# Mutating an antibody Fv against a DUF2007 domain

The target is a DUF2007 domain-containing protein from Cytophagales, and the sequence used may represent a single domain of it.

Target sequence: MRKVWQKVFEDTSAHRAEIVRAILETEGLNPVIVDLKDSSYHFGKFEVRVDSMHVLEAIGIIKKDINFE

Starting Fv, with heavy chain (HC) and light chain (LC) variable domains: VH: QVQLQQWGAGLLKPSETLSLTCGVYGESIRSAFRSWVRQPPGKRLEWIGEITPRGITFYHPSLKSRVTISLDMSKNQFSLNLTSVTAADTAVYFCARVDVRSYGSLDPWGQGTLVTVSS VL: DIQMTQSPSFVSASVGDRVTITCRASQGISKYLAWYQQKPGKAPKLVIYAASKLASGVPSRFSGSGSGTEFTLTISSLQPEDFATYYCQHLHYHVSFGQGTKLEIK

Predicted starting complex, target first:
């Protein structure tokens, strides 16, 4: 594949992952969700990933605009 | 600015399917999550579910087996189907915009549709 | 699931009074709570989001506070148009509403 995808967020809730993805998408960071429950390893998590070129911007947006804690 | 307007049949017999549509005006349907909420007469608001721009749905567990929320991108509309209705489904039904940047608050709401299921 | 409990169920107050309504979450929800105002026959209207942020067009006499499990909505000087039912809502993982607080004007 053509890009290096790095994790910028993870949660056991699909809903929280979709919120993070939606915010990053509106910022033009082209995020994807990876559902690790479908893997043979069964991690029970959803990850939001971006291209490595967007990681710092994505993490900054998540810290500023997205705080589930 | 953003406005939601809803329509659909308000009187049903038991076992019929409730079907409501919400039109989105002043923004693309892809710019927010879309939700349905209902309020039985004299009772609290009850969240039914929501749908993301990608078509991912989240439903209240008590309704999951009977509910479908759908997007129509070409018409800038979203819909609610609730199958096998009973008198317990009598309520005012609202569509709403889920603002992800306000942490999922609902603003604005549609005008509401009273749905009555005859006993 | 996170349950939201409001108190009191009813408030009877006069114009000019300070009114405080409480919402308690069964688990910590940080600041992710909204308050809605609903008048009879109308759709709810957003008043406060993120526990303390005033929604657009809402008078400054409305304020919200709290974090974790206990939240308040305060109207600093009650006006006749503030007669309504108020609902709190958890904004994240388990979207749920409180049972409502009806504010009646004496």
């Amino acid at each position: 594949m053509r890009k290096v995808w790095q994790k910028v967020f993870e949660d056991t809730s699909a809903h929280r992952a979709e919120i993070v993805r939606a915010i990053l998408e509106t910022e033009g960071l082209n995020p994807v969700i990876v559902d690790l429950k479908d893997s043979s390893y069964h991690f029970g998590k959803f990850e939001v990933r971006v291209d490595s070129m967007h990681v710092l911007e994505a993490i900054g947006i998540i810290k500023k605009d997205i705080n589930f804690e | 600015q953003v406005q939601l307007q809803q329509w659909g049949a308000g009187l049903l017999k038991p076992s019929e399917t409730l079907s409501l549509t919400c039109g989105v005006y002043g923004e693309s349907i892809r710019s927010a999550f879309r939700s349905w909420v209902r309020q039985p007469p004299g009772k609290r608001l009850e969240w039914i579910g929501e749908i993301t721009p990608r078509g991912i749905t989240f439903y209240h567990p008590s309704l999951k087996s009977r509910v479908t929320i759908s997007l129509d991108m070409s018409k800038n509309q979203f819909s609610l189907n609730l199958t096998s209705v009973t008198a317990a489904d009598t309520a005012v039904y609202f569509c709403a915009r889920v603002d992800v940047r306000s942490y999922g608050s609902l603003d604005p709401w549609g005008q509401g549709t009273l749905v009555t299921v005859s006993s | 699931d996170i349950q939201m409990t409001q108190s009191p169920s009813f408030v009877s107050a006069s114009v000019g009074d300070r009114v405080t309504i409480t919402c308690r979450a069964s688990q910590g929800i940080s600041k992710y709570l909204a308050w809605y105002q609903q008048k009879p026959g109308k759709a709810p209207k957003l008043v406060i989001y993120a526990a303390s942020k005033l929604a657009s067009g809402v008078p400054s006499r409305f304020s919200g506070s709290g974090s974790g499990t206990e939240f308040t909505l305060t109207i600093s000087s009650l006006q006749p148009e503030d007669f309504a039912t108020y609902y709190c809502q958890h904004l994240h993982y388990h979207v749920s509403f409180g049972q409502g607080t009806k504010l009646e004007i004496k």

The site comprises a helical stretch from target Ala14 to Glu27, the residues just before it, and the tail from Asp65 to Glu69. Numbering runs sequentially along each chain and follows no antibody convention. All structures and binding outcomes here come from computation, not from experiment. Each trial makes one mutation in the current lead, initially the starting Fv.

## Trial 1: HC Arg54 to Tyr

HC Arg54, in CDR-H2, forms a salt bridge with target Glu18 and lies against the similarly charged target Arg21. With Tyr here, computed binding goes down sharply, and the variant cannot be placed reliably. The salt bridge probably matters more than any repulsion from Arg21.

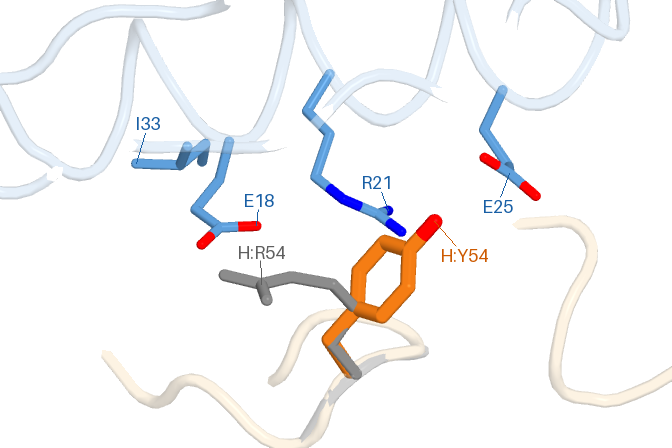
HC Arg54 to Tyr is overlaid on the earlier pose near target Glu18 and Arg21, with the old side chain gray, the new one orange and target residues blue. Throughout, dashed lines are the polar contacts of just the one model drawn; some don't hold up in repeat predictions, and the text doesn't count them.

## Trial 2: HC Phe58 to Trp

HC Phe58, in CDR-H2, rests against target Ala14, His15 and Glu18. Trp is predicted to be tolerated, and the lead is unchanged. The larger ring covers the same residues, suggesting that either aromatic suits this surface. Elsewhere, contacts form with target Arg16 and Phe68, while LC hydrogen bonds to the tail's backbone disappear.

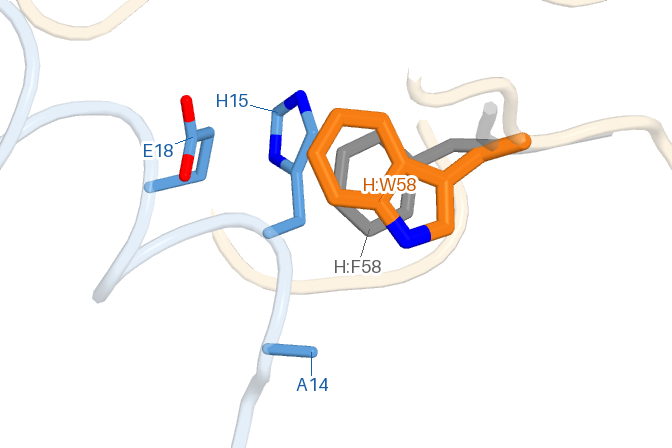
HC Phe58 to Trp is shown with target Ala14, His15 and Glu18.

## Trial 3: HC Ile56 to Tyr

HC Ile56, also in CDR-H2, leans on target Glu18. The Tyr variant comes out behind in the prediction. Its position on the target is uncertain, so contacts cannot explain the loss, though a long aromatic side chain may fit less well than compact Ile.

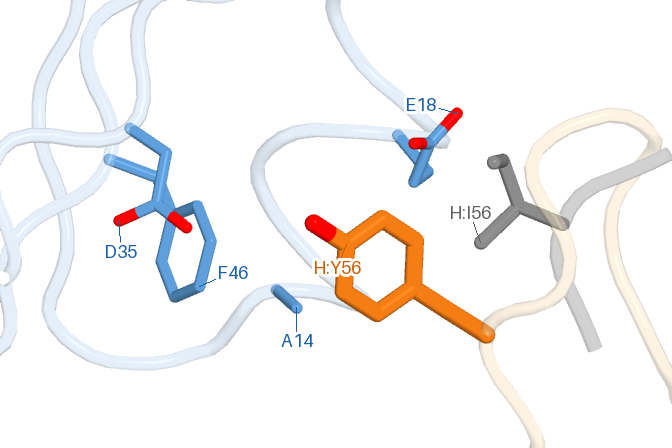
HC Ile56 to Tyr is shown with target Ala14, Glu18, Asp35 and Phe46.

## Trial 4: HC Arg101 to Gly

HC Arg101, in CDR-H3, lies along target Ile23, hydrogen-bonds to Thr26 and forms salt bridges with Glu27 and Asp65. Predicted affinity is far lower with Gly, and no dependable binding mode emerges. Removing the side chain presumably sacrifices both nonpolar contact and charge pairing, and may loosen the loop.

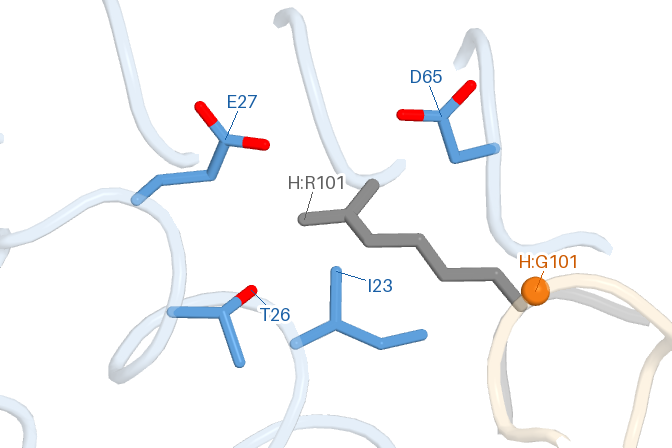
HC Arg101 to Gly is overlaid on the earlier pose beside target Ile23, Thr26, Glu27 and Asp65.

## Trial 5: LC Ser30 to Asn

LC Ser30, in CDR-L1, touches target Glu69 and hydrogen-bonds to its backbone. Computed binding holds level with Asn, which is not adopted. Asn only grazes target Asn67 and Glu69, so the original hydrogen bond seems to contribute little.

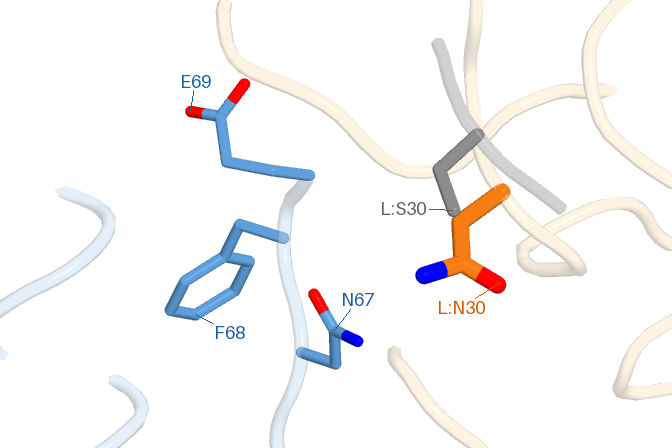
LC Ser30 to Asn is shown with target Asn67, Phe68 and Glu69.

## Trial 6: LC Val95 to His

LC Val95, in CDR-L3, has no lasting contact with the target. His leaves predicted affinity essentially unchanged, and Val stays. The new ring merely brushes target His15, apparently too lightly to matter.

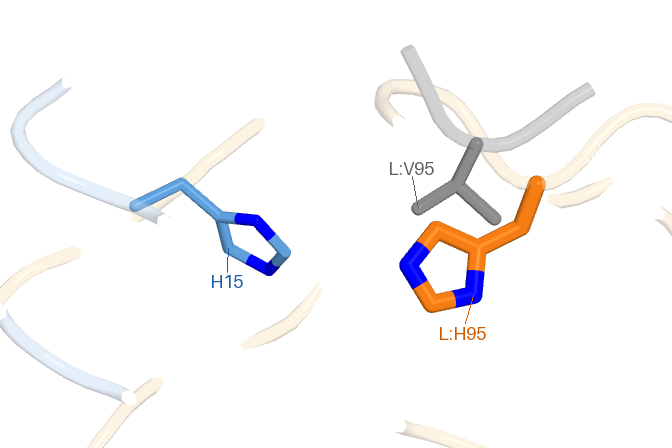
LC Val95 to His is shown with target His15.

## Trial 7: HC Glu50 to Tyr

HC Glu50, in CDR-H2, sits against target His15 and hydrogen-bonds to it. Tyr is predicted to be damaging, and the complex is too uncertain for contacts to be assigned. A carboxylate is a good partner for a histidine ring, and a bulky, neutral phenol probably cannot reproduce that pairing.

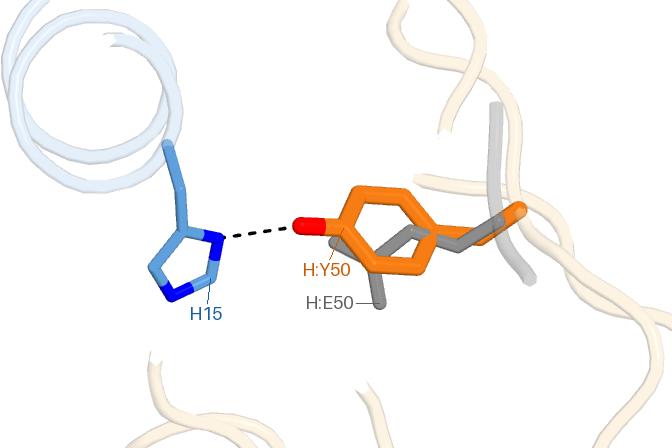
HC Glu50 to Tyr is shown with target His15.

## Trial 8: HC Tyr103 to Lys

HC Tyr103, in CDR-H3, makes only glancing contact with target Asp65. The Lys variant scores above the current lead in the prediction and replaces it. Lys hydrogen-bonds to the backbone of target Asn67, while LC Ser30 and Tyr32 lose their hydrogen bonds to the tail. A flexible, positive side chain plausibly suits this acidic segment, although no salt bridge appears.

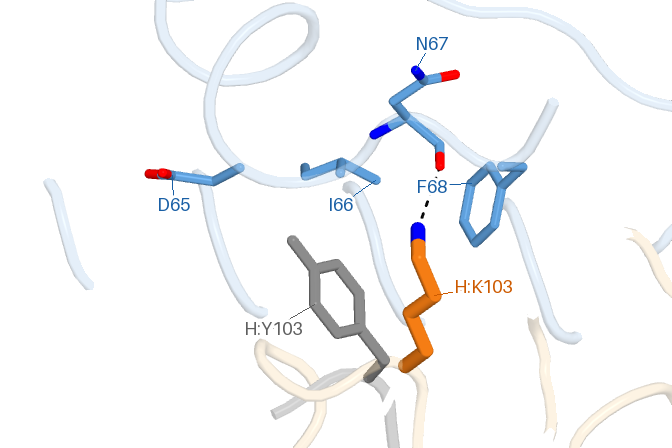
HC Tyr103 to Lys is shown with target Asp65, Ile66, Asn67 and Phe68.

## Trial 9: LC Ser30 to Gly

In the current lead, LC Ser30 only skims target Phe68 and Glu69. Gly makes no appreciable difference to computed binding and is not carried forward. It keeps a faint contact with Phe68. Together with the Asn result, this suggests that little depends on this side chain.

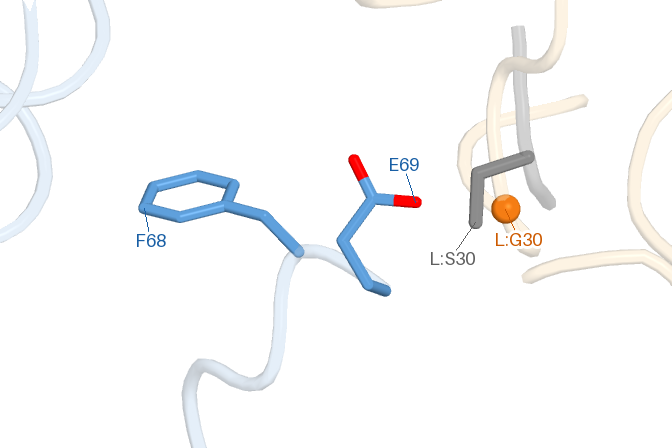
LC Ser30 to Gly is shown with target Phe68 and Glu69.

## Trial 10: LC Tyr32 to Lys

LC Tyr32, in CDR-L1, lies against target Phe68. Computed binding goes down with Lys, so Tyr is retained. Lys still reaches Phe68, but its narrow, flexible chain is probably a poorer partner for that ring than a broad aromatic face.

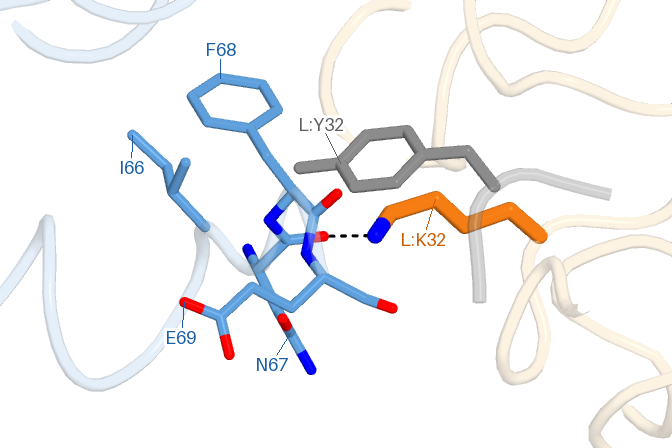
LC Tyr32 to Lys is shown with target Ile66, Asn67, Phe68 and Glu69.

## Trial 11: HC Gly104 to Asn

HC Gly104, in CDR-H3, makes no persistent contact with the target. Asn is predicted to be advantageous and joins Lys103 in the current lead. It lightly touches target His15 and Ile19, and HC Arg54 settles against target Glu18. These small changes do not clearly explain the gain, though replacing Gly may steady the loop.

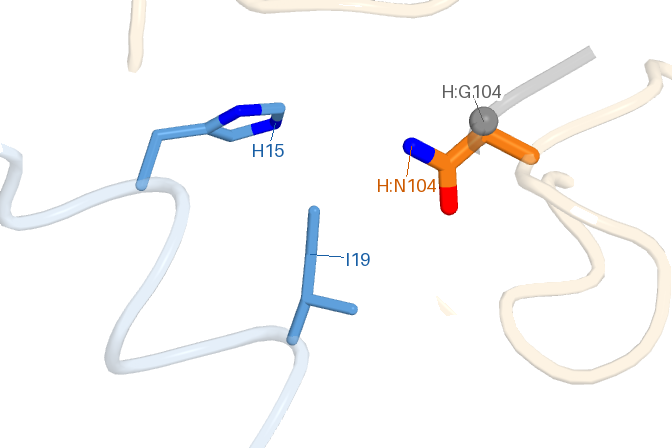
HC Gly104 to Asn is shown with target His15 and Ile19.

## Trial 12: HC Thr52 to Glu

HC Thr52, in CDR-H2, sits against target Glu18. The Glu variant comes out far behind in the prediction, with no trustworthy placement on the target. The likely cause is a new negative charge beside Glu18, which would repel it and could compete for HC Arg54.

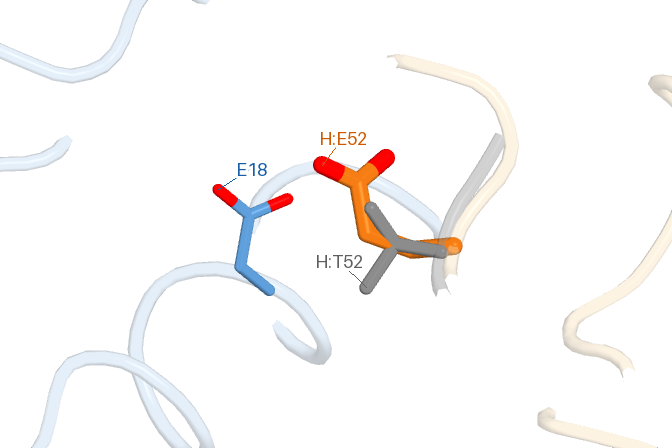
HC Thr52 to Glu is overlaid on the earlier pose beside target Glu18.

## Trial 13: HC Val100 to Asn

HC Val100, in CDR-H3, nestles against target Ile19 and Ile23 in the current lead. Predicted affinity is lower with Asn. The Fv adopts a different pose, in which Asn100 hydrogen-bonds through its backbone to target Arg16, bonds to the backbone of Ile66 and touches Phe68. A polar amide is probably ill suited to the isoleucine patch, and the new contacts do not appear to compensate.

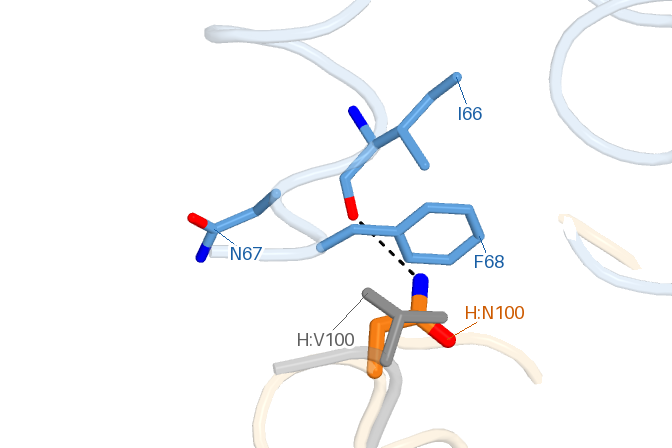
HC Val100 to Asn is shown near target Ile66, Asn67 and Phe68, with the earlier binder overlaid on the new pose.

## Trial 14: HC Arg54 to His

In the current lead, HC Arg54 contacts target Glu18 and Arg21 and keeps its salt bridge to Glu18. His is predicted to be severely damaging. The Fv moves on the target, leaving His54 against target Asp65. Like Tyr, the largely neutral His lacks the reach and steady positive charge of Arg, which points again to the Glu18 pairing.

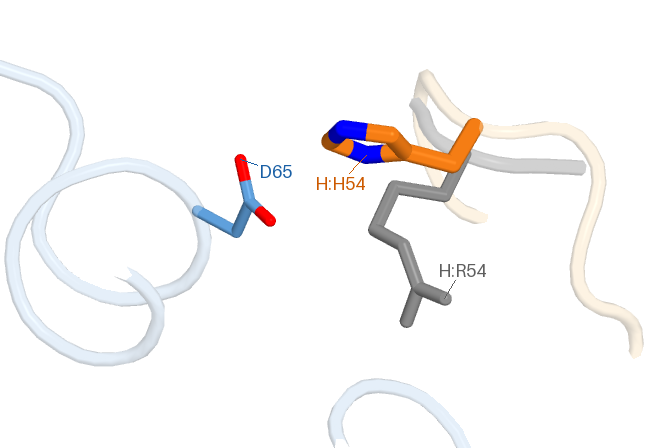
HC Arg54 to His is shown near target Asp65, with the earlier binder overlaid on the new pose.

## Trial 15: LC Leu91 to Phe

LC Leu91, in CDR-L3, does not consistently touch the target. Computed binding goes up with Phe, and the variant becomes the current lead. The ring meets target His15, Arg16, Ile19 and Phe68, apparently filling a space between helix and tail that Leu leaves open. HC Trp47 also gains contact with target His15, and LC His92 with target Arg16 and Glu69, while HC Arg54 eases off Glu18 but keeps the salt bridge.

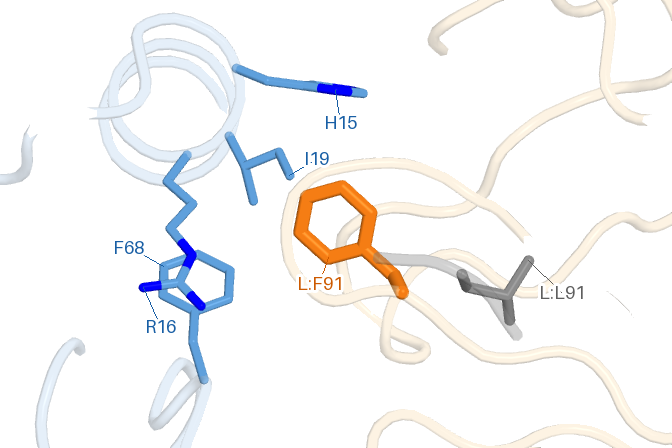
LC Leu91 to Phe is shown with target His15, Arg16, Ile19 and Phe68.

## The resulting design

The best design overall carries HC Tyr103 to Lys, HC Gly104 to Asn and LC Leu91 to Phe. It scores far above the starting Fv in the prediction, and its interface is modelled with moderate confidence.

Final sequences: VH: QVQLQQWGAGLLKPSETLSLTCGVYGESIRSAFRSWVRQPPGKRLEWIGEITPRGITFYHPSLKSRVTISLDMSKNQFSLNLTSVTAADTAVYFCARVDVRSKNSLDPWGQGTLVTVSS VL: DIQMTQSPSFVSASVGDRVTITCRASQGISKYLAWYQQKPGKAPKLVIYAASKLASGVPSRFSGSGSGTEFTLTISSLQPEDFATYYCQHFHYHVSFGQGTKLEIK

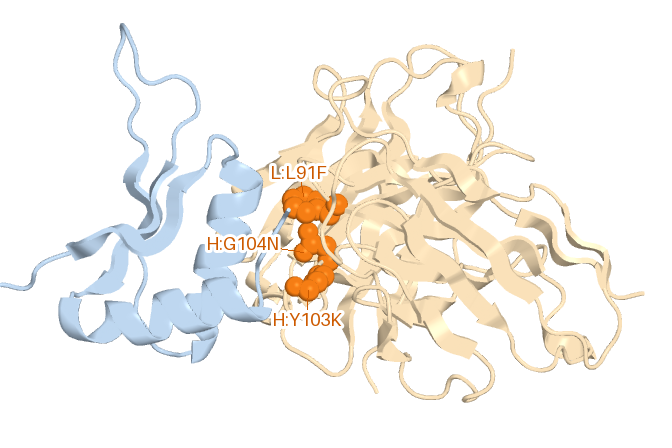
The final complex is shown with the target pale blue, the binder pale orange and the mutated side chains as orange spheres.

## What the target asks of a binder

The predictions favor an arginine at each of two acidic spots on the helix: HC Arg54 for target Glu18, and HC Arg101 for target Glu27 and its neighbours Ile23 and Thr26. They also favor the carboxylate of HC Glu50 at target His15, and compact, uncharged HC Thr52 and Ile56 beside target Glu18.

The nonpolar surface appears to want HC Val100 at target Ile19, and aromatic rings at LC 32 and LC 91 around target Phe68. Either Phe or Trp serves at HC 58. In CDR-H3, the predictions prefer Asn at HC 104 and Lys at HC 103, which in the final model bonds to the backbone of target Asp65. LC 30 and LC 95 accept the substitutions tried.

The changes to avoid, on these predictions, are removing either arginine, placing an acid beside target Glu18, putting Tyr at HC 50 or HC 56, and setting polar or charged side chains in place of HC Val100 or LC Tyr32.